# Mutating a nanobody against a DUF1059 domain-containing protein

The target is a DUF1059 domain-containing protein from Acidobacteriota.

Target sequence: MLCFMRRFTMARVLYCNDLVPGCTFEARGDSDEEILAEFADHVSTAHGMANISDGVMEMVCKAIHEEVRVRSRAAGA

Starting nanobody (the binder), numbered sequentially along the chain: QVQLQESGGGLVQPGGSLRLSCAASGSTSSIFLMGWYRQPPGKQREWVATILTKGSTAYADSVKGRFAISRDNAKNTVYLQMNDLKPEDTAVYYCNADMRGGESWGQGTQVTVSS

A model of the two together, with the target as the first chain:
Amino acid sequence: MLCFMRRFTMARVLYCNDLVPGCTFEARGDSDEEILAEFADHVSTAHGMANISDGVMEMVCKAIHEEVRVRSRAAGA
Amino acid sequence: QVQLQESGGGLVQPGGSLRLSCAASGSTSSIFLMGWYRQPPGKQREWVATILTKGSTAYADSVKGRFAISRDNAKNTVYLQMNDLKPEDTAVYYCNADMRGGESWGQGTQVTVSS
Repeated sequence: MLCFMRRFTMARVLYCNDLVPGCTFEARGDSDEEILAEFADHVSTAHGMANISDGVMEMVCKAIHEEVRVRSRAAGA
Repeated sequence: QVQLQESGGGLVQPGGSLRLSCAASGSTSSIFLMGWYRQPPGKQREWVATILTKGSTAYADSVKGRFAISRDNAKNTVYLQMNDLKPEDTAVYYCNADMRGGESWGQGTQVTVSS
């Protein structure tokens, strides 16, 4: 499944800590595209990830899809 | 610098199994995640599976339920268990690491699934 499906329901949060333990950055947005863009900018500048590989893209897209169910009760943010 | 060495490829009958290994050496603390890609004959390289350092996994739809990625942190090694192999799984399989400053790639290991 490609990660280019747009959503505009409720805002979602992607936690960089899930990819890079210890990083407190959070990407927030109303669509997968907004969150991915914010996250890509962050990992490029903060972690030296100059290019987003297909593997990173797929992992991020999976995390965005599943994060609300996993994180919304524990973290609240 | 990170060096990746794949092993475990070979010739196997349809329905068979193989286990690929990818040993990482060098500056392995800079690795964010590792994974497997494959390049079928005459086609472009495609993503297969990824595993984060913390153990979370993701798979391409074409291999879900048949392939399992795992890691051994003590050995800095990632494995791809391939079950129920099909002729369309024939490819050169490459290990990949995403890390600070870019990617690192192995040289590839051939997997051939033929009756």

All structures here are modeled, so read every effect on binding as a prediction rather than a measurement.

## 1. K54R/D98W/M99Q

With K54R/D98W/M99Q, predicted binding goes down. In the parent sequence, K54 in the binder's CDR2 forms a salt bridge with target D18. In CDR3, D98 hydrogen-bonds to target S53 and rests against V56, while M99 only grazes target G48. The mutant has no reliable modeled pose, so we cannot tell which mutation does the harm, and none is kept.

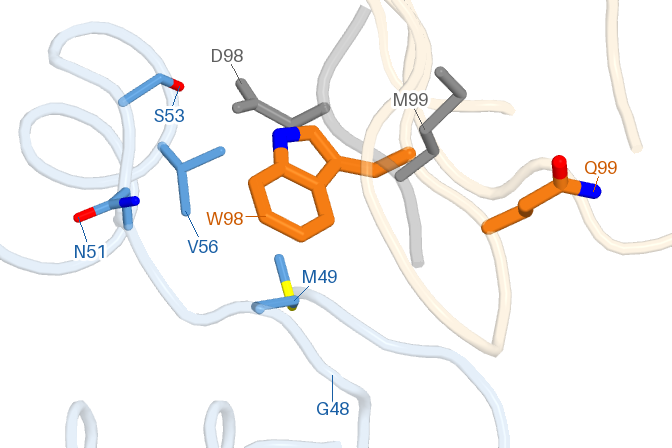
D98W and M99Q near target G48, M49, S53 and V56, with old side chains in gray, new ones in orange and target residues in blue. Only one of the repeated predictions is pictured each time, with dashes for its possible hydrogen bonds; the text goes by what most predictions agree on, which may be fewer bonds.

## 2. A58V

For the A58V mutant, the interface with the target is predicted to bind worse. The binder's A58, in CDR2, lies against M59 on a target helix. Valine adds nonpolar bulk that could suit a methionine neighbor, but no dependable pose emerges, and the contacts leave the loss unexplained.

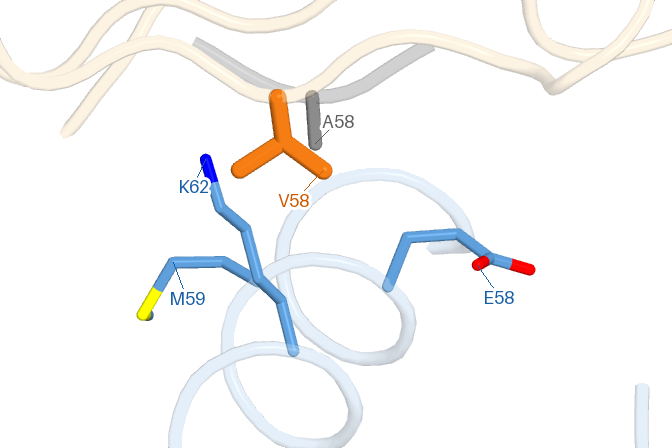
A58V beside target E58, M59 and K62.

## 3. A58V/M99Q

Swap in A58V/M99Q and the nanobody is expected to end up a weaker binder. This pairs the same valine with a polar replacement for binder M99, at the fringe of the interface near target G48. Again the model cannot place the binder with confidence, and the starting sequence remains the parent.

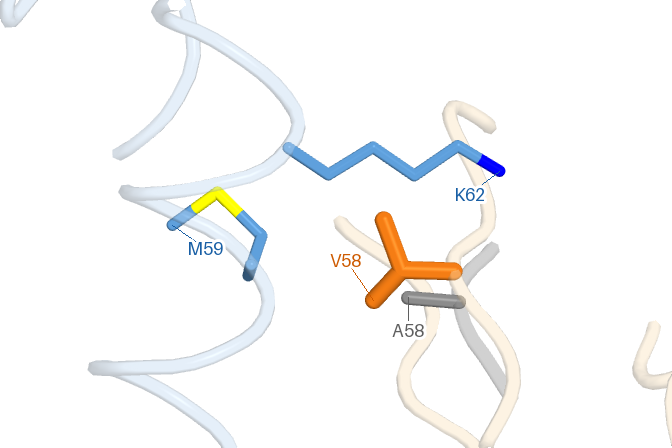
A58V beside target M59 and K62.

## 4. L52S/K54R

With L52S/K54R, the modeled association with the target seems to improve. Binder L52 packed against target M59; the smaller serine hardly reaches it, and binder L33 takes up contact with that methionine. R54 preserves the salt bridge to target D18 and also lies against N17, hydrogen-bonding to its side chain and backbone. Around target H47, binder F32 and R100 lose contacts while G101 gains a backbone hydrogen bond.

Arginine's longer reach and extra hydrogen-bond donors plausibly suit this polar patch, though neither mutation is tested alone. Both enter the parent sequence.

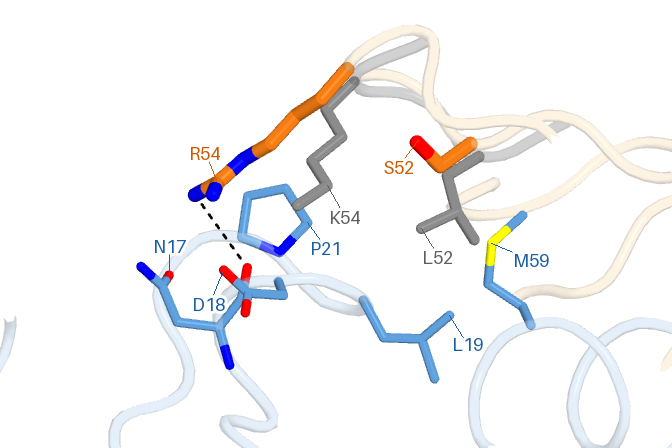
L52S and K54R with target N17, D18, L19 and M59.

## 5. I51A/D98F/G102Y

The I51A/D98F/G102Y mutant, set against the parent sequence, is a much weaker binder in the prediction. Binder I51 and G102 only brush target M59 and G48, respectively, while phenylalanine at 98 cannot make aspartate's hydrogen bond to target S53. Shrinking I51 may also loosen the nanobody's own core. Without a trustworthy pose, these remain possibilities.

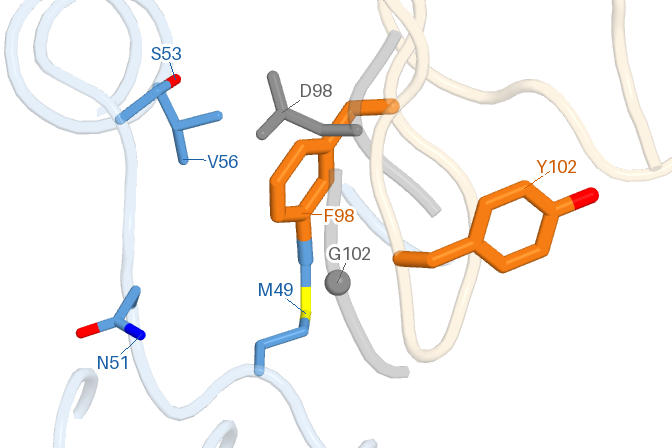
D98F and G102Y near target M49, N51, S53 and V56.

## 6. A58P/E103K

Relative to the parent sequence, A58P/E103K probably binds far worse, according to the model. Binder A58 now makes only light contact with target M59 and K62, as does CDR3 residue E103 with target S53. Proline could distort the strand leaving CDR2, and lysine reverses a charge near the interface. No credible pose is available to separate these effects.

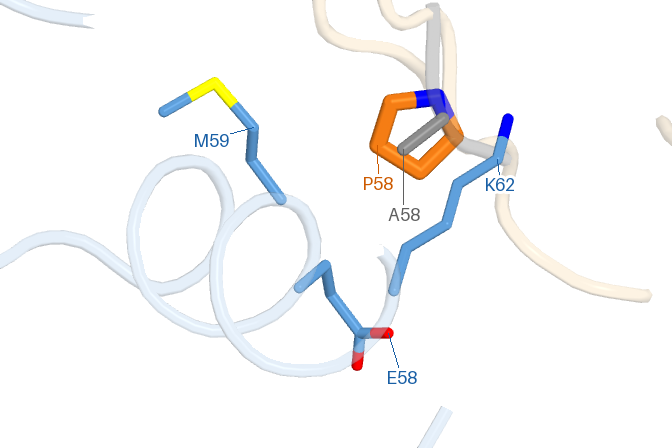
A58P beside target E58, M59 and K62.

## 7. I51P/R54K

Under I51P/R54K, predicted binding goes down sharply. Lysine retains the positive charge but replaces the arginine that engages both target N17 and D18. Proline removes a backbone hydrogen-bond donor at the base of CDR2, where I51 scarcely meets target M59. The mutant cannot be placed reliably; since the starting design accommodates lysine at 54, the proline is the likelier suspect.

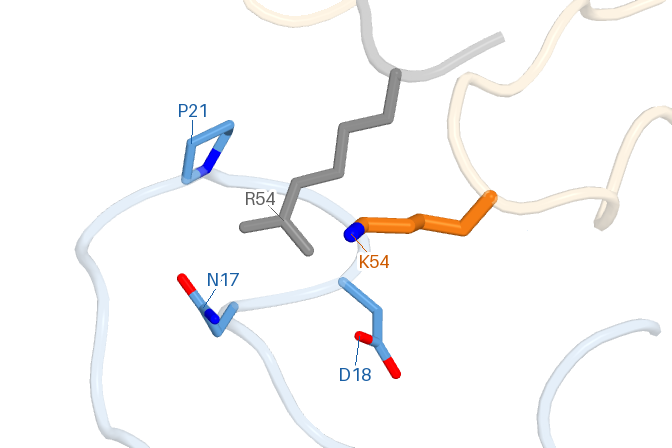
R54K near target N17, D18 and P21, with the mutant laid onto the parent's pose.

## 8. A58G/R100S

For A58G/R100S, the modeled interface binds worse. Glycine at binder position 58 gives up a faint contact with target K62 and retains one with M59. In CDR3, R100 skimmed target V20, P21 and H47, whereas serine skims only H47. Such small losses explain little, although glycine may also make CDR2 too flexible. The parent sequence stands.

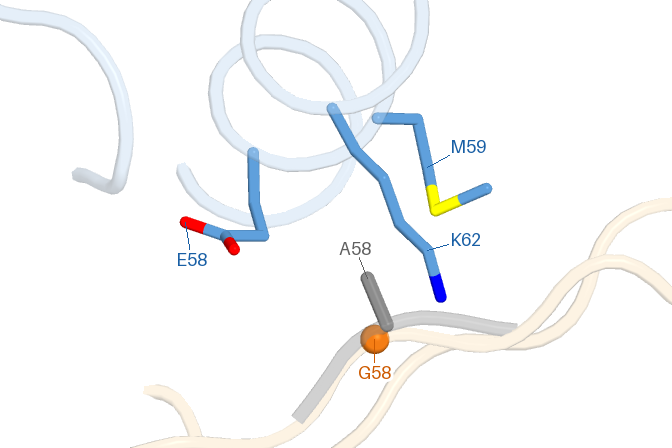
A58G beside target E58, M59 and K62.

## 9. M99Q

Swap in M99Q and the nanobody is predicted to bind about as well as the parent sequence. Methionine and glutamine alike make only glancing contact with target M49. Trading a nonpolar side chain for a polar one of similar length seems to matter little at this peripheral position. The mutation is not adopted here.

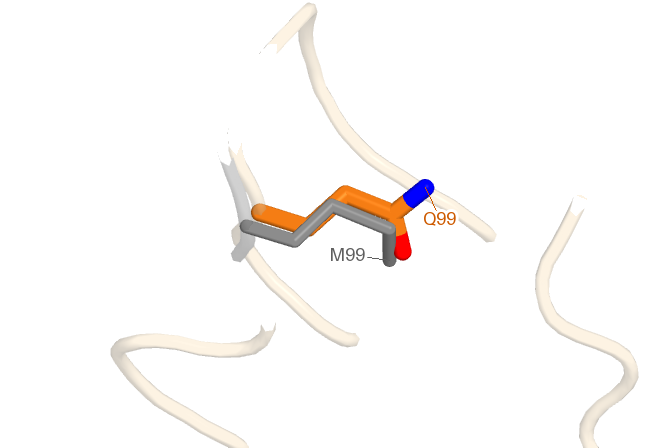
M99Q, with no target residue close enough to be drawn.

## 10. G101L

With G101L, the computed association seems to deteriorate. Binder G101 forms a backbone-to-backbone hydrogen bond with target H47, and leucine exchanges it for side-chain packing. Binder R100 picks up contacts with target H47 and V20, and F32 with target V56, but R54 loses its bond to the backbone of target N17. Glycine may allow a CDR3 shape that the added packing cannot make up for, so it stays.

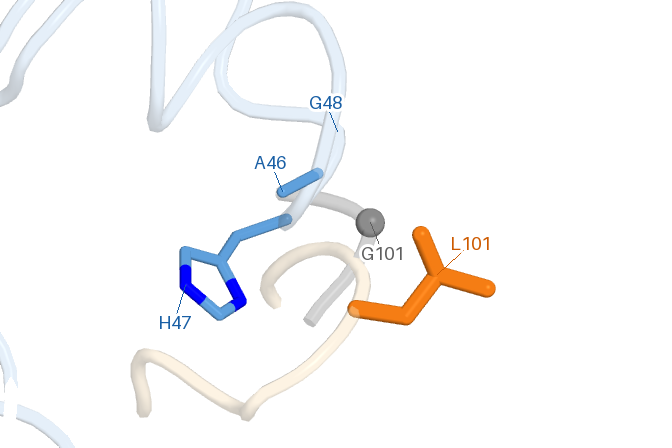
G101L beside target A46, H47 and G48.

## 11. F32D/M99F

Set against the parent sequence, F32D/M99F is expected to be a far weaker binder. F32, in the binder's CDR1, covers the nonpolar target residues L19, V20 and M49, so aspartate puts a charge where it would be costly to bury. Meanwhile, a rigid ring replaces binder M99, which just reaches target M49. No convincing pose results, and the two mutations cannot be judged separately.

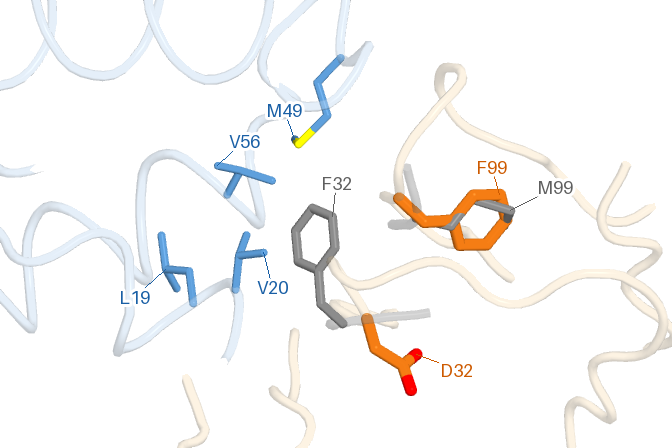
F32D and M99F with target L19, V20, M49 and V56.

## 12. L33I/G101D

Relative to the parent sequence, L33I/G101D probably binds worse in the model. In CDR1, L33 packs against target L19, V56 and M59; isoleucine, which branches closer to the backbone, loses M59. Binder D101 keeps the backbone hydrogen bond to target H47. Elsewhere, binder F32 shifts from target L19 toward H47, and framework residue Y37 lets go of target D54. The thinner packing may account for the decline, but either mutation could cause it.

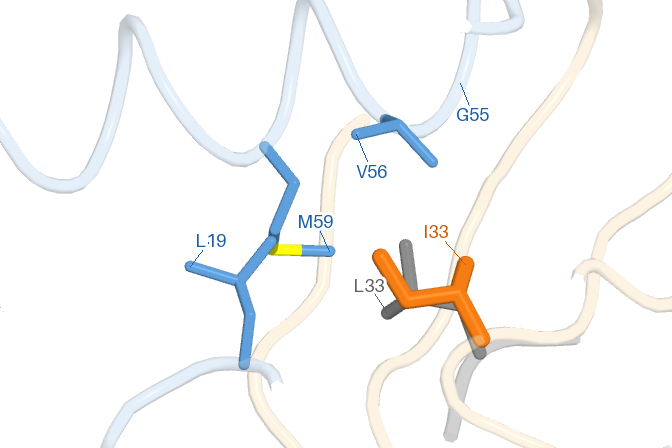
L33I among target L19, G55, V56 and M59.

## 13. A58V/D98W/M99Q

What happens to predicted binding with A58V/D98W/M99Q is that it goes up. Binder D98 offered a hydrogen bond to target S53 and contact with V56. Tryptophan drops that bond but spreads across a hydrophobic pocket formed by target V20, F39, V43, M49 and V56. Binder V58 packs against target E58, M59 and K62, where alanine made little contact, and Q99 stays peripheral. Binder S56 and Y37 gain hydrogen bonds to target K62 and S53, respectively, while binder F32 and L33 release target L19.

Filling the pocket is an appealing explanation, but no mutant isolates it. All of these mutations appeared in weaker mutants of the starting sequence, so their value seems to depend on the combination or on L52S/K54R. They now join the parent sequence.

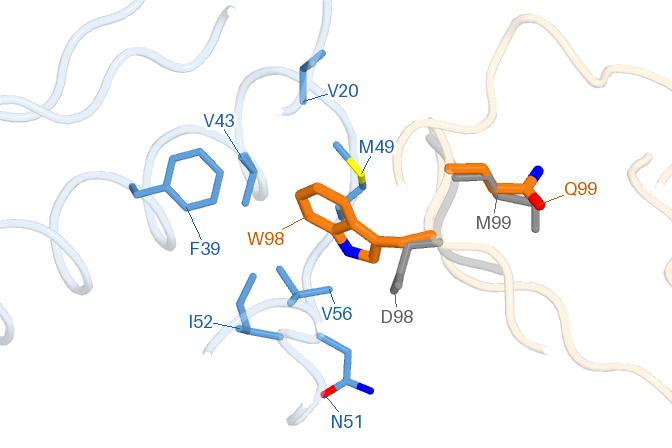
D98W and M99Q with target V20, F39, V43, M49 and V56.

## 14. S56H

For the S56H mutant, the interface is computed to bind worse. The binder's S56, in CDR2, hydrogen-bonds to target K62. Histidine loses that bond and merely brushes target M59, and binder W98 slips off target V20. A small hydroxyl appears better placed than a ring to meet the lysine, so serine is retained.

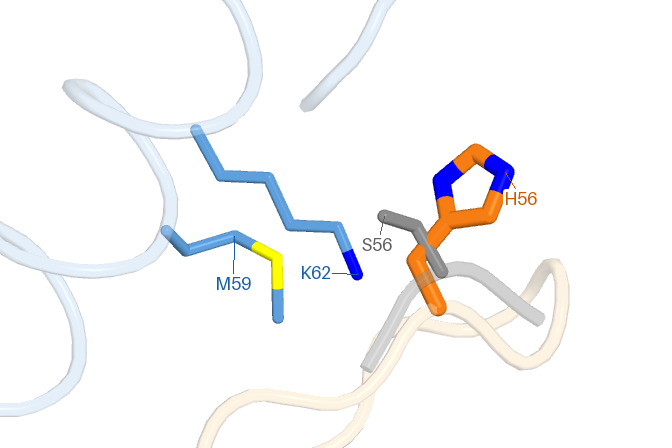
S56H near target M59 and K62.

## 15. R100S

Swap in R100S and the nanobody ends up a stronger binder, by prediction. Binder R100 hydrogen-bonded to target H47; S100 instead bonds backbone to backbone with target G48. Binder W98 gains a hydrogen bond to the backbone of target H47, and R54 gains one to target N17. Binder F32 trades target P21 and M49 for H47, and Y37 loses its bond to target S53.

The shorter side chain may let CDR3 settle against the target's backbone. The same mutation was part of a weaker mutant in trial 8, where it came with A58G and without W98, so the benefit may depend on context. R100S is carried forward.

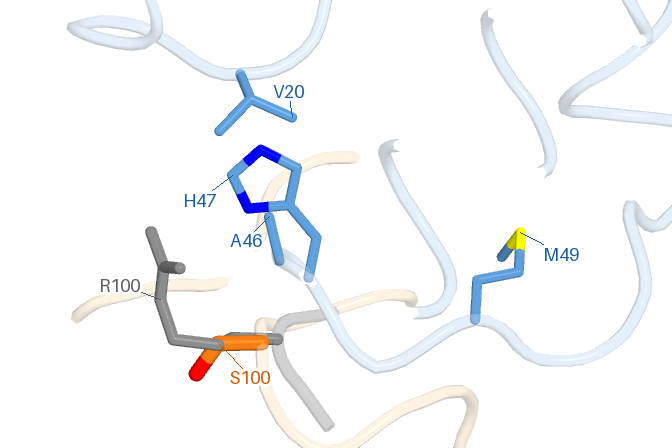
R100S near target V20, A46, H47 and M49.

## 16. R54G/V58T/G101W

With R54G/V58T/G101W, the predicted association seems to deteriorate severely. Glycine removes the binder side chain that hydrogen-bonds to target N17. Threonine puts a hydroxyl where binder V58 packs against target E58, M59 and K62, and tryptophan adds great bulk near target G48. Any of these could be damaging, and the model yields no firm pose to distinguish them.

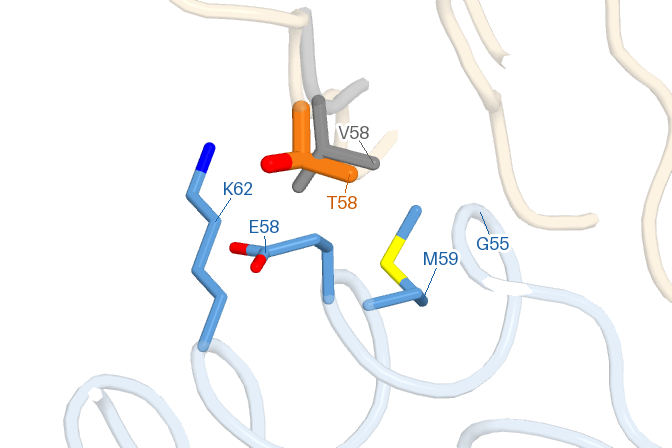
V58T beside target G55, E58, M59 and K62.

## 17. L33F/S52R/S100T

The L33F/S52R/S100T mutant is modeled as a much weaker binder than the parent sequence. Binder F33 adds target L19 to leucine's contacts with V56 and M59. Where serine hardly touched the target, binder R52 packs against target L19 and M59 and hydrogen-bonds to the backbone of D18. However, binder T100 lacks the backbone bond to target G48, and R54 loses its bonds to target N17.

The larger side chains may displace these polar anchors. New contacts do not necessarily pay for the ones they disturb, and the parent sequence is unchanged.

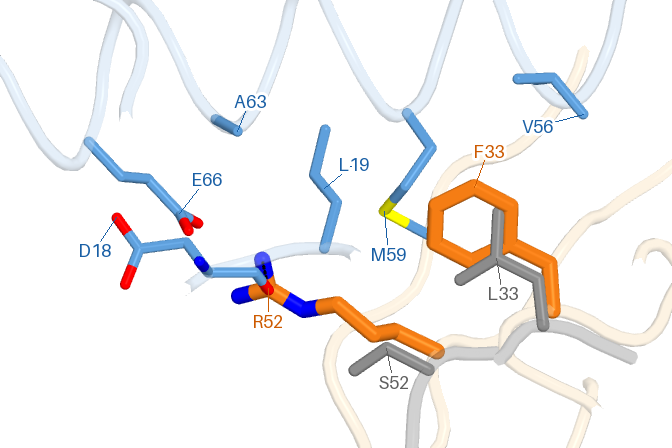
L33F and S52R with target D18, L19, V56 and M59.

## 18. S52D/W98D

Relative to the parent sequence, S52D/W98D is predicted to bind worse. Aspartate at binder position 98 recovers the hydrogen bond to target S53 and keeps V56, but abandons V20, V43, H47 and M49. Binder D52 presses a charge against nonpolar target M59, with which binder T50 loses contact. The result fits a pocket that prefers tryptophan, although S52D may share the blame.

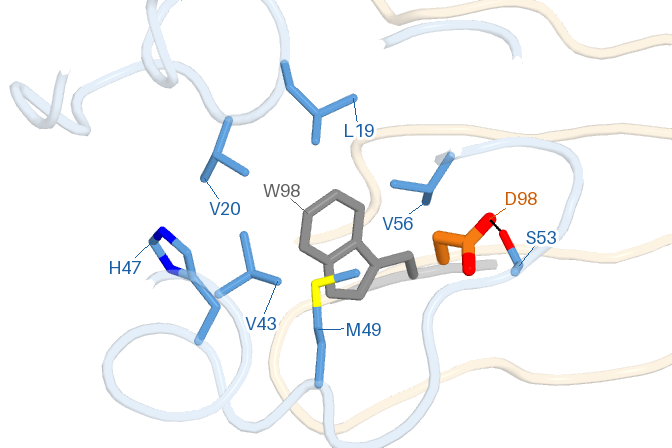
W98D among target V20, V43, H47, M49, S53 and V56.

## 19. F32D

With F32D alone, predicted binding goes down. Binder F32 packs against target V20 and H47, while aspartate reaches only V20. Binder W98 also loses its hold on target H47, and E103 leaves target M49. New polar contacts, including a salt bridge from binder R54 to target D18, do not compensate. The phenyl ring probably both covers this nonpolar surface and helps seat W98, and it stays.

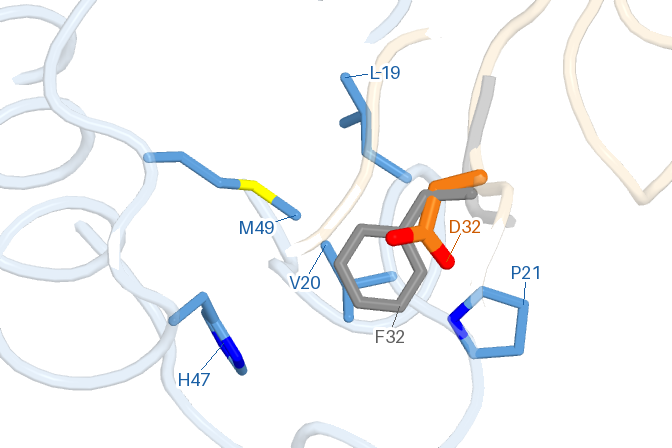
F32D near target L19, V20, P21, H47 and M49.

## What this target wants from a binder

The best design is the mutant from trial 15, carrying L52S/K54R/A58V/D98W/M99Q/R100S. It is predicted to bind far better than the starting nanobody, with moderate confidence in the modeled interface.

Final sequence: QVQLQESGGGLVQPGGSLRLSCAASGSTSSIFLMGWYRQPPGKQREWVATISTRGSTVYADSVKGRFAISRDNAKNTVYLQMNDLKPEDTAVYYCNAWQSGGESWGQGTQVTVSS

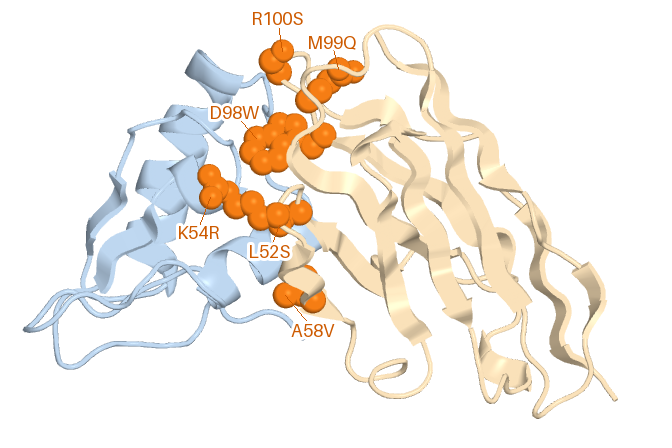
The whole final complex, with the target in pale blue, the binder in pale orange and side chains that differ from the start as orange spheres.

The predictions favor nonpolar coverage of the target's hydrophobic patches. In the best design, binder W98 fills the pocket of target V20, V43, H47, M49 and V56, flanked by the aromatic F32. Along the helix spanning target D54 to K62, binder L33, T50, V58 and framework W47 supply the packing, and Y37 hydrogen-bonds to the backbone of target G55. The support for W98 and V58 comes only from combinations.

Around that core, the predictions favor well-placed hydrogen bonds: binder R54 to target N17, the small hydroxyl of binder S56 and the backbone of T57 to target K62, and binder E103 to target S53. Binder positions 52, 100 and 101 appear to suit small residues, with the backbone of S100 meeting target G48. Position 99 accepts either methionine or glutamine.

The models argue against a negative charge at binder position 32, histidine at 56 and leucine at 101. Less directly, they discourage proline in CDR2, aspartate in place of W98, and extra bulk at 33 and 52. Because the same mutation can fare differently in different company, recheck each one whenever the parent sequence changes.